# A minibinder against ribonuclease P protein component 3

A tryptophan on ribonuclease P protein component 3 from Pyrococcus abyssi sits among a cluster of side chains from the fourth helix of a 94-residue minibinder. Every structure and binding effect described here is computed, not measured.

Target sequence: MAGGGGLKFVEMDVRNDDAYKLAKEWFDEVVFSVKFQDSIDKELLREAERNYGLVAILLVNPRLSIVKEAVQRFKQNYLIYVESSDLRTIRYSIERGVDAIISPWVGRKDPGIDHTLARMMAKKGVALGFSLRPLLEASPYDKANILKFMRKAWQLTNKYKVKRFITSSANEKWHIRWPRDLATLGIIIGMEVQQAKAALSTYPDIILKRLK

Starting binder sequence: DKELRKRAKELAKEVKERFKDDEEIQKLHKKFLGGDDVLSNGQIVLILLYLIQQGAKNAKNAGDKKKVKEAKELHEKAKKLEYKILEQQIKKKK

This is the structural model for those sequences.
């Protein structure tokens, strides 16, 4: 339930218009993510900003040059997210100071971050995004493995005080959940109740402050 | 909605019974669902989907083909309930 004791709940990564409309009904703030792989289109970003207000550049399996471009040219006006299973790309993105690494365990046989990367994320202020959608889409067997890696990533995030958020990463409206229900993902992967709530409120506010 | 709450609670009991010989599932069930009845229907079903998937993995690792089939049936039942809960939530515009 949104609004518990003055908390404002934020959806940090919504990737579809219908999902955005539903999220706006349930969350106090919603960030719309525009996906790019090979090049960043300024016209699409301006259109998204006009339609949605808060916008993130979501780089999916990007070349390193695109990560560099995003940070150098666009970070003043947009959040920069990187979603990649490639360790070289993950490390480079952290070193460059993107705003968040999204669910790096997807497509991997490990969490996608280790003690060294977690320490660097904390130093650089790079957040770790914990997405619901990959669990919704995974086969039953794969869901358990993804949860195992999310739990390990959470332990590192907690230990090194890495910024974090929980998000649907929704591609359709059926991926969106009530804030309280979405927070339960945090509980399942090992967060305390207050930590799960903060991953939908306090930490998103800290991250968004850079743009406000 | 009282009807969806009843179904969610009945499914929670069924998961507990069907995995009674799985100590890990019993521990997790008590941890997440054993306290005061303050969880929303959406929270209950998300937890149940997690428990069922973990139970299915444990059964598969143990070579228990019957339990894997039972877990798959429970998973489908939980997914149908989750969908109904989400439909209700969309109607309420919460």
């Amino acid at each position: 339930m949104a609004g518990g004791g003055g908390l404002k709940f934020v959806e940090m990564d919504v990737r579809n218009d219908d999902a955005y409309k539903l999220a706006k009904e349930w969350f106090d703030e919603v960030v719309f993510s525009v996906k790019f792989q090979d090049s960043i289109d300024k016209e699409l970003l301006r259109e998204a900003e006009r339609n949605y207000g808060l916008v993130a550049i979501l780089l999916v399996n990007p070349r390193l040059s695109i990560v560099k471009e995003a940070v150098q040219r666009f970070k003043q006006n947009y959040l920069i997210y990187v979603e990649s299973s490639d360790l070289r790309t993950i490390r480079y993105s952290i070193e460059r100071g993107v705003d968040a690494i999204i669910s790096p365990w997807v497509g991997r046989k490990d969490p996608g971050i280790d003690h060294t990367l977690a320490r660097m994320m904390a130093k650089k202020g790079v957040a770790l995004g914990f997405s619901l959608r990959p669990l919704l889409e995974a086969s039953p067997y794969d869901k358990a493995n993804i949860l195992k890696f999310m739990r390990k990533a959470w332990q590192l995030t907690n230990k090194y005080k890495v910024k974090r958020f929980i998000t649907s990463s929704a591609n359709e409206k059926w991926h969106i959940r009530w804030p309280r229900d979405l927070a339960t993902l945090g509980i399942i992967i090992g967060m305390e109740v207050q930590q799960a709530k903060a991953a939908l409120s306090t930490y998103p506010d800290i991250i968004l402050k850079r743009l406000k | 909605d009282k009807e969806l709450r009843k179904r969610a609670k009945e499914l929670a009991k069924e998961v507990k019974e069907r995995f009674k010989d799985d100590e890990e599932i019993q521990k997790l069930h008590k941890k997440f669902l054993g306290g005061d009845d303050v969880l929303s229907n959406g929270q209950i079903v998300l937890i149940l989907l997690y428990l069922i998937q973990q139970g299915a993995k444990n059964a598969k690792n143990a070579g228990d083909k019957k339990k894997v089939k039972e877990a798959k049936e429970l998973h489908e039942k939980a997914k149908k309930l989750e969908y109904k809960i989400l439909e209700q939530q969309i109607k309420k515009k919460k």

That tryptophan is Trp174, and the same binder helix also meets target Trp26 and Trp178. Binder helix 3 runs from target Asp181 across Thr184 and Ile188 to Tyr141. Substitutions are always in the binder, and each mutant is built on and compared with the reference, the best design so far.

## The tryptophan patch

The first mutant is Ser40→Thr + Leu86→Phe + Lys94→Arg. Loop residue Ser40 hydrogen-bonds to target Asp181, Leu86 in helix 4 rests on target Trp26 and Trp174, and terminal Lys94 grazes target Glu25. Against the starting design, the predicted advantage goes to the mutant, which becomes the reference. Thr40 keeps the hydrogen bond, Arg94 finds no stable partner, and Phe86 adds target Leu22 and Lys173. The larger ring plausibly fills this aromatic patch better, though its effect is not isolated.

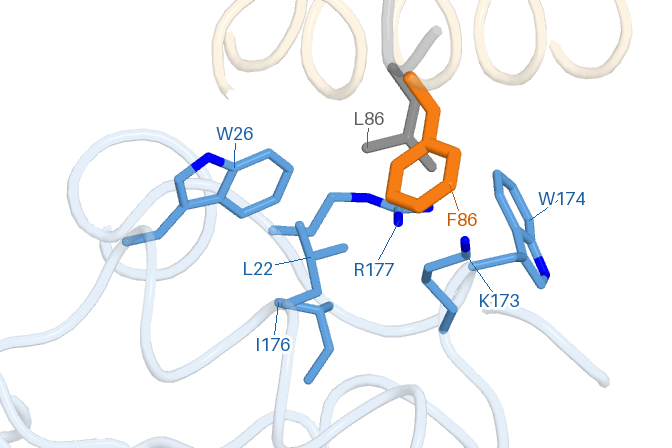
Leu86→Phe, old side chain gray and new orange, with target Leu22, Trp26, Lys173 and Trp174 in blue. The close-ups each come from a single predicted structure, whose polar contacts are dashed; the discussion ignores those that don't recur across predictions.

Gln89→Arg changes a helix 4 residue that lies against target Trp26 and Trp178 and hydrogen-bonds to Asp181. If the binder takes it on, predicted engagement is greatly impaired. Arg89 retains both tryptophans and forms a salt bridge with Asp181, while binder Leu46 loses target Ile188. Accommodating a long, charged side chain here may cost more than the bridge returns.

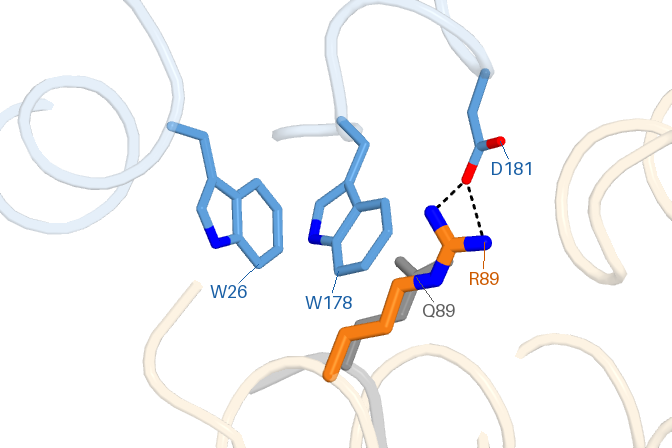
Gln89→Arg with target Trp26, Trp178 and Asp181.

## Helices and loop around the central face

In Phe32→Val + Gln54→Trp + Lys79→Val, the original Phe32 in helix 2 covers target Ile187, Gln54 has no stable partner, and Lys79 sits near the like charge of target Lys143. Binding is expected to fall far below the reference. Neither valine holds a contact, and Trp54 only brushes target Ala144. Uncovering hydrophobic Ile187 is one possible cause.

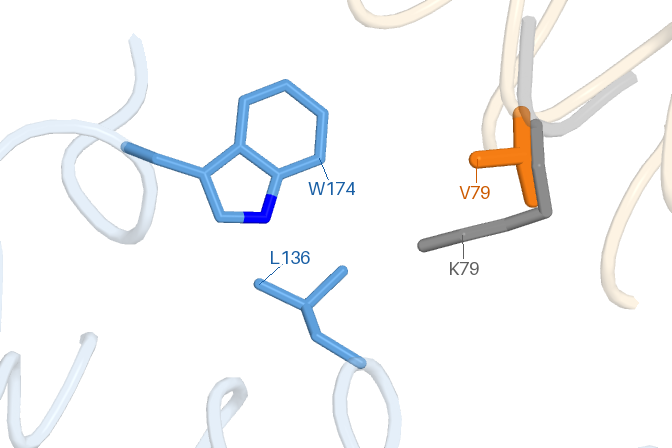
Lys79→Val with target Leu136 and Trp174.

Next is Val38→Tyr + Tyr83→Leu + Ile90→Ser. The loop backbone at Val38 hydrogen-bonds to target Arg180, Tyr83 leans on target Trp174, and Ile90 skims target Leu22, Trp26 and Lys173. This mutant is predicted to bind about as well as the reference, which stays. The backbone bond survives, Leu83 leaves Trp174, and Ser90 just reaches Trp26. A new salt bridge from binder Lys93 to target Glu25 may offset the lost packing.

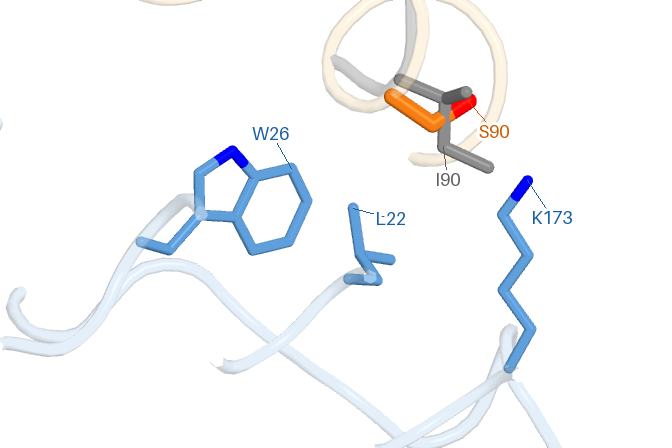
Ile90→Ser with target Leu22, Trp26 and Lys173.

Thr40→Asp + Gln43→Tyr + Gln53→Tyr alters the loop and helix 3. Thr40 hydrogen-bonds to target Asp181, Gln43 bonds to target Thr184 beside Arg180, and Gln53 contacts target Pro140 and Lys143. With these included, the binder is predicted to underperform the reference by a wide margin. It cannot be placed reliably on the target, so the new contacts are unknown. Repulsion between Asp40 and target Asp181, or crowding by the tyrosines, remains conjecture.

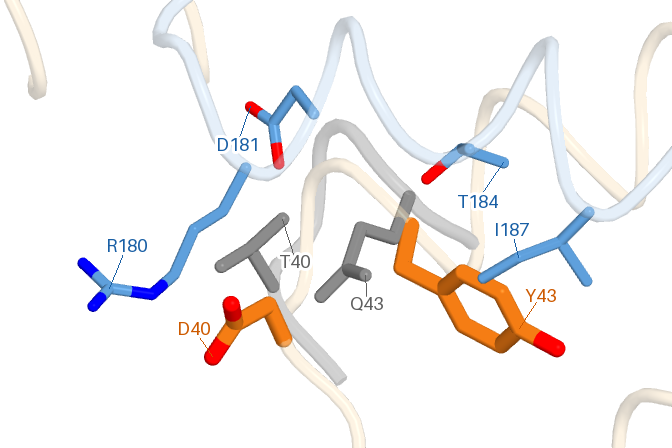
Gln43→Tyr + Thr40→Asp with target Arg180, Asp181, Thr184 and Ile187.

## The edge at target Tyr141

Lys72→Phe + Tyr83→Arg + Lys92→Glu replaces a helix 4 lysine with no lasting contact, the tyrosine on target Trp174, and a loop lysine on target Trp178. Against the reference, a slight computed advantage goes to the mutant, and it is carried forward. Arg83 and Glu92 keep those tryptophan contacts, while Phe72 reaches target Pro140 and Tyr141. This added ring packing may help, but the substitutions are not tested separately.

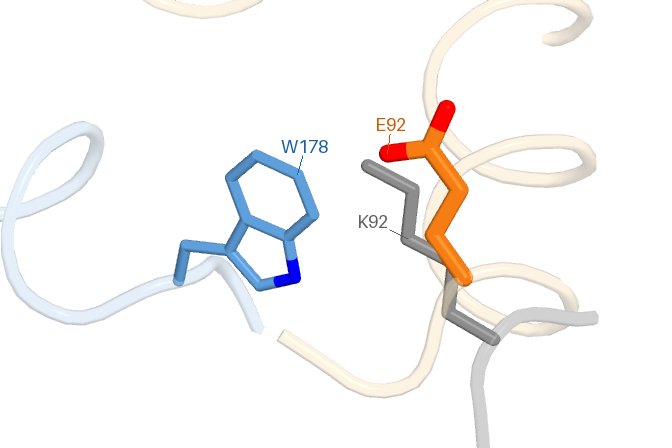
Lys92→Glu with target Trp178.

Lys57→Leu changes a helix 3 residue that touches target Ala144 near the positive Lys148. If the binder adopts it, modelled engagement is preserved, and the reference stands. Leu57 keeps Ala144 without the charge repulsion, but binder Gln53 loses packing and a hydrogen bond, so the effects may cancel.

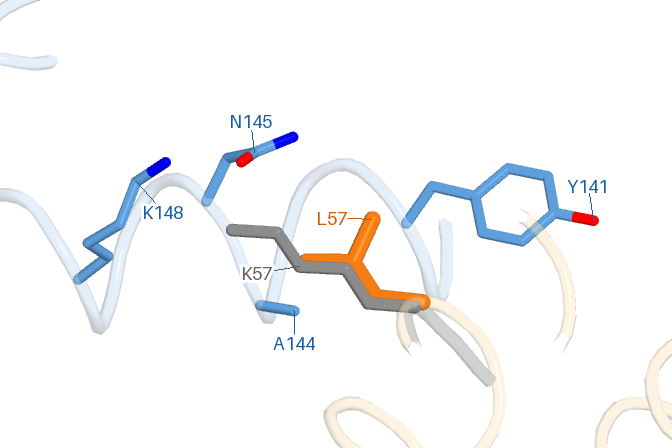
Lys57→Leu with target Tyr141, Ala144, Asn145 and Lys148.

Val68→Tyr enlarges a helix 4 residue in marginal contact with target Tyr141. Binding is expected to stay level, and the substitution is not kept. Tyr68 settles against Tyr141 as binder Phe72 leaves it, suggesting that one ring simply stands in for another.

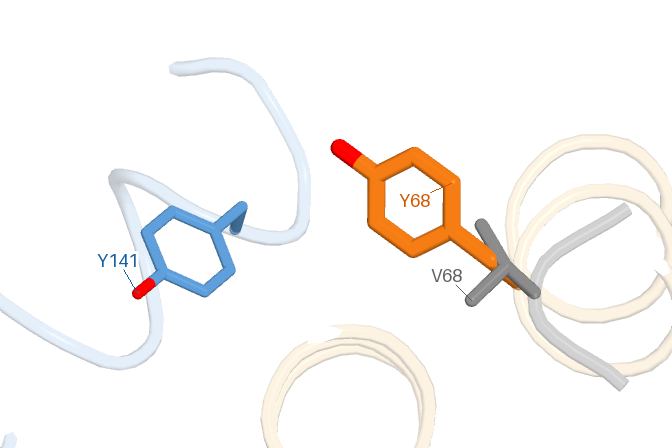
Val68→Tyr with target Tyr141.

## The hydrophobic centre and its flanks

Leu46→Met changes the helix 3 residue lying over target Thr184 and Ile188. The mutant is predicted to bind more avidly than the reference and replaces it. Met46 keeps both contacts and extends to target Leu185, probably because its flexible, unbranched chain reaches further into the nonpolar surface.

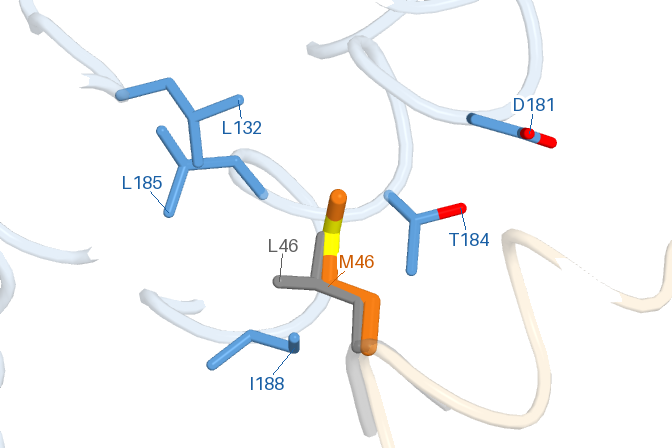
Leu46→Met with target Thr184, Leu185 and Ile188.

In Phe32→His + Arg83→Thr + Phe86→Val, the outgoing residues contact target Ile187, Trp174 and the patch around Trp26, respectively. So long as these are included, the binder is expected to underperform the reference. His32 scarcely reaches Ile187, Thr83 disengages, and Val86 touches target Trp174 and Arg177 but gives up Leu22, Trp26 and Lys173. Reduced hydrophobic coverage is a likely shared cause.

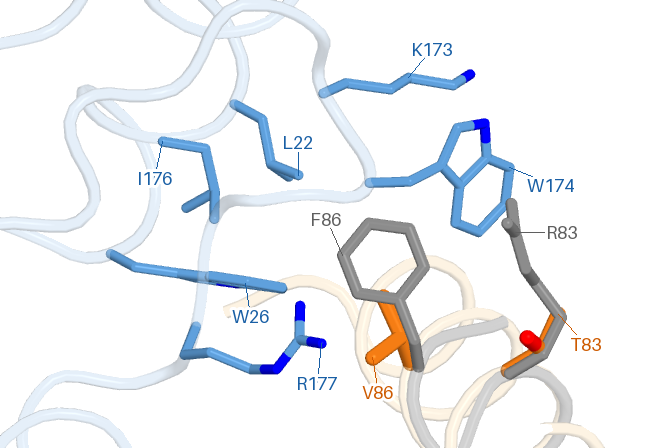
Phe86→Val + Arg83→Thr with target Leu22, Trp26, Trp174 and Arg177.

Val68→Trp + His75→Trp + Gln89→Arg runs along helix 4. Val68 grazes target Tyr141, His75 rests on target Pro140 and Lys143, and Gln89 bonds to target Asp181 beside the tryptophans. Here the predicted advantage goes to the reference. Trp68 packs against and hydrogen-bonds to Tyr141, Trp75 keeps only Pro140, and Arg89 again pairs with Asp181. The arginine is the main suspect, given its result alone.

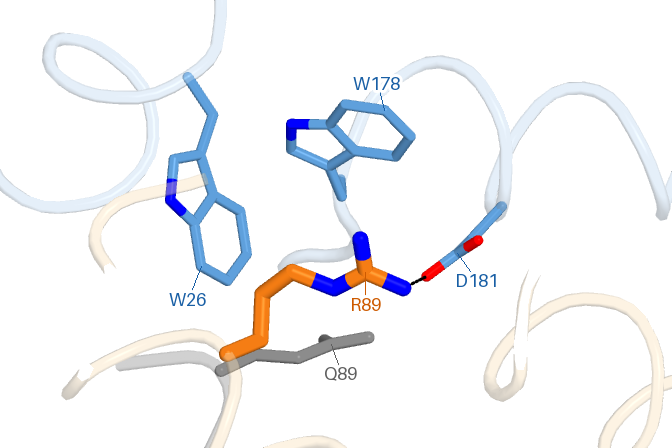
Gln89→Arg beside target Trp26, Trp178 and Asp181.

Met46→His + His75→Glu + Gln89→Val replaces the methionine on target Thr184, Leu185 and Ile188, the histidine on target Pro140 and Lys143, and the glutamine bonded to target Asp181. If the binder takes these on, predicted engagement is severely impaired. His46 shifts to hydrogen-bond with target Arg177 and the Asp181 backbone, Glu75 forms a salt bridge with Lys143, and Val89 keeps only the tryptophans. The new polar contacts apparently fail to repay lost hydrophobic packing, including that of binder Phe32.

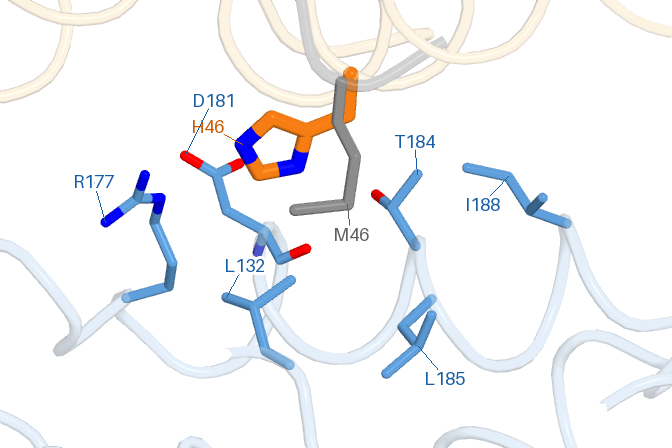
Met46→His with target Arg177, Asp181, Thr184, Leu185 and Ile188.

Met46→Tyr + Lys57→Arg + Phe72→Trp enlarges the same methionine, the lysine on target Ala144, and the ring on target Pro140 and Tyr141. Binding is expected to drop sharply relative to the reference. Tyr46 adds target Leu132, Arg57 behaves like the lysine, and Trp72 loses Tyr141. Binder Gln43 also trades its hydrogen bonds with target Arg180 and Thr184 for one to the Arg180 backbone, so the bulky tyrosine may be disturbing its neighbour.

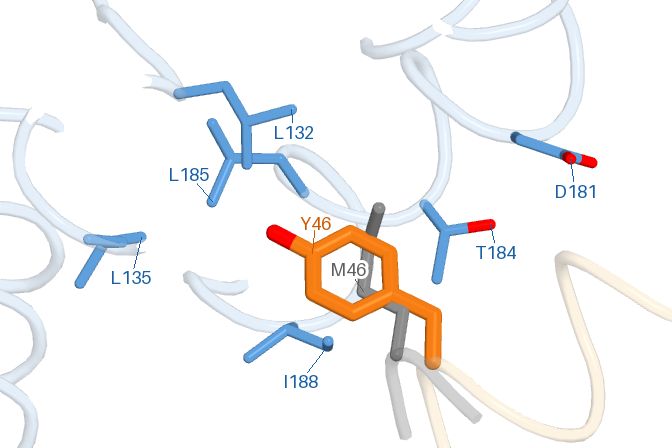
Met46→Tyr with target Leu132, Thr184, Leu185 and Ile188.

## Glutamines on either side of the centre

Gln89→Ser shortens the side chain that meets target Trp26, Trp178 and Asp181. The mutant is predicted to bind about as well as the reference, which is retained. Ser89 touches both tryptophans without bonding to Asp181. That bond therefore seems dispensable, and arginine's penalty more likely reflects its size or charge.

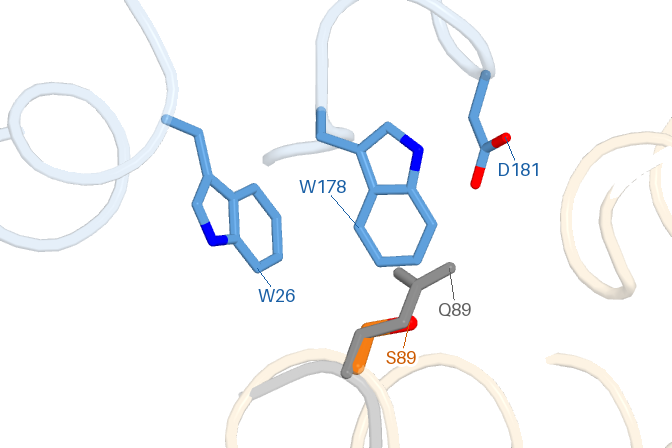
Gln89→Ser with target Trp26, Trp178 and Asp181.

In Phe19→Leu + Gln53→Ser + Val68→Ala, the original Phe19 in helix 1 has no stable target contact and Val68 grazes target Tyr141. Gln53 touches target Pro140, Lys143, Ala144 and Leu147 and bonds to the Ala144 backbone. With these included, the binder is predicted to outbind the reference slightly, and all are kept. Ser53 loses Leu147 and the bond, while Leu19 and Ala68 change little. Binder Ile47 gains target Ile188 and binder Ala56 gains target Tyr141, so smaller side chains may let helix 3 settle closer.

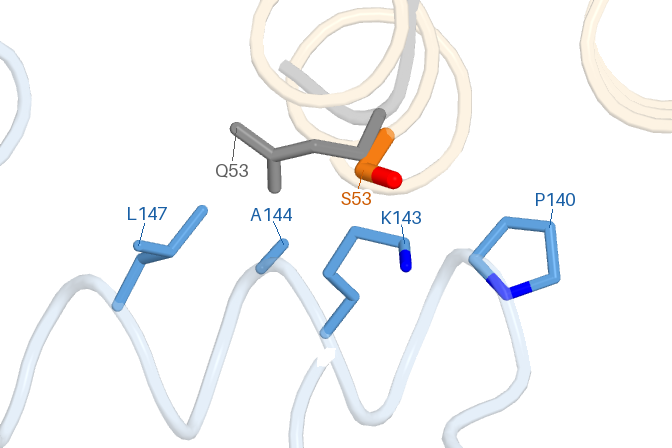
Gln53→Ser with target Pro140, Lys143, Ala144 and Leu147.

## The whole interface

This last mutant is the best overall, with a confidently modelled interface and far better predicted binding than the start. It carries Phe19→Leu + Ser40→Thr + Leu46→Met + Gln53→Ser + Val68→Ala + Lys72→Phe + Tyr83→Arg + Leu86→Phe + Lys92→Glu + Lys94→Arg.

Final binder sequence: DKELRKRAKELAKEVKERLKDDEEIQKLHKKFLGGDDVLTNGQIVMILLYLISQGAKNAKNAGDKKKAKEAFELHEKAKKLERKIFEQQIKEKR

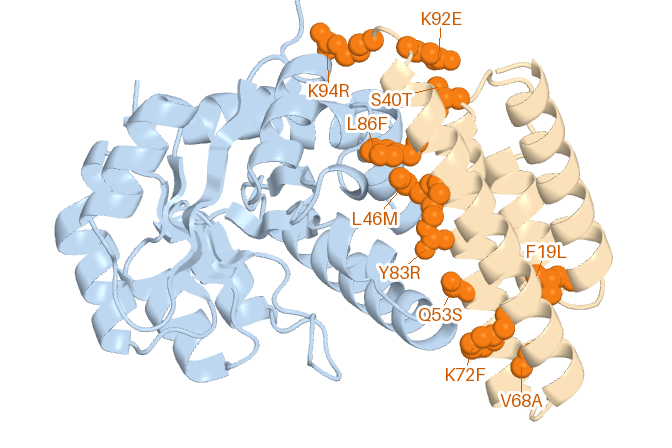
The final complex, target pale blue and binder pale orange, with side chains that differ from the start as orange spheres.

The predictions favor a flexible hydrophobic side chain at binder position 46, where methionine spans target Thr184, Leu185 and Ile188. On the weaker evidence of combined substitutions, they favor phenylalanine at 86 for the tryptophan patch, at 32 for target Ile187, and at 72 for target Pro140 and Tyr141. They also favor keeping neutral hydrogen-bonding residues at 40 and 43, facing target Arg180, Asp181 and Thr184. Small residues suffice at 53 and 68, and either glutamine or serine serves at 89.

The clearest thing to avoid is arginine at binder position 89. Mutants with histidine or tyrosine at 46, or without phenylalanine at 32, are also disfavored. On this target, an added salt bridge or a larger ring does not by itself improve predicted binding, and each is best judged by the contacts it displaces as well as those it makes.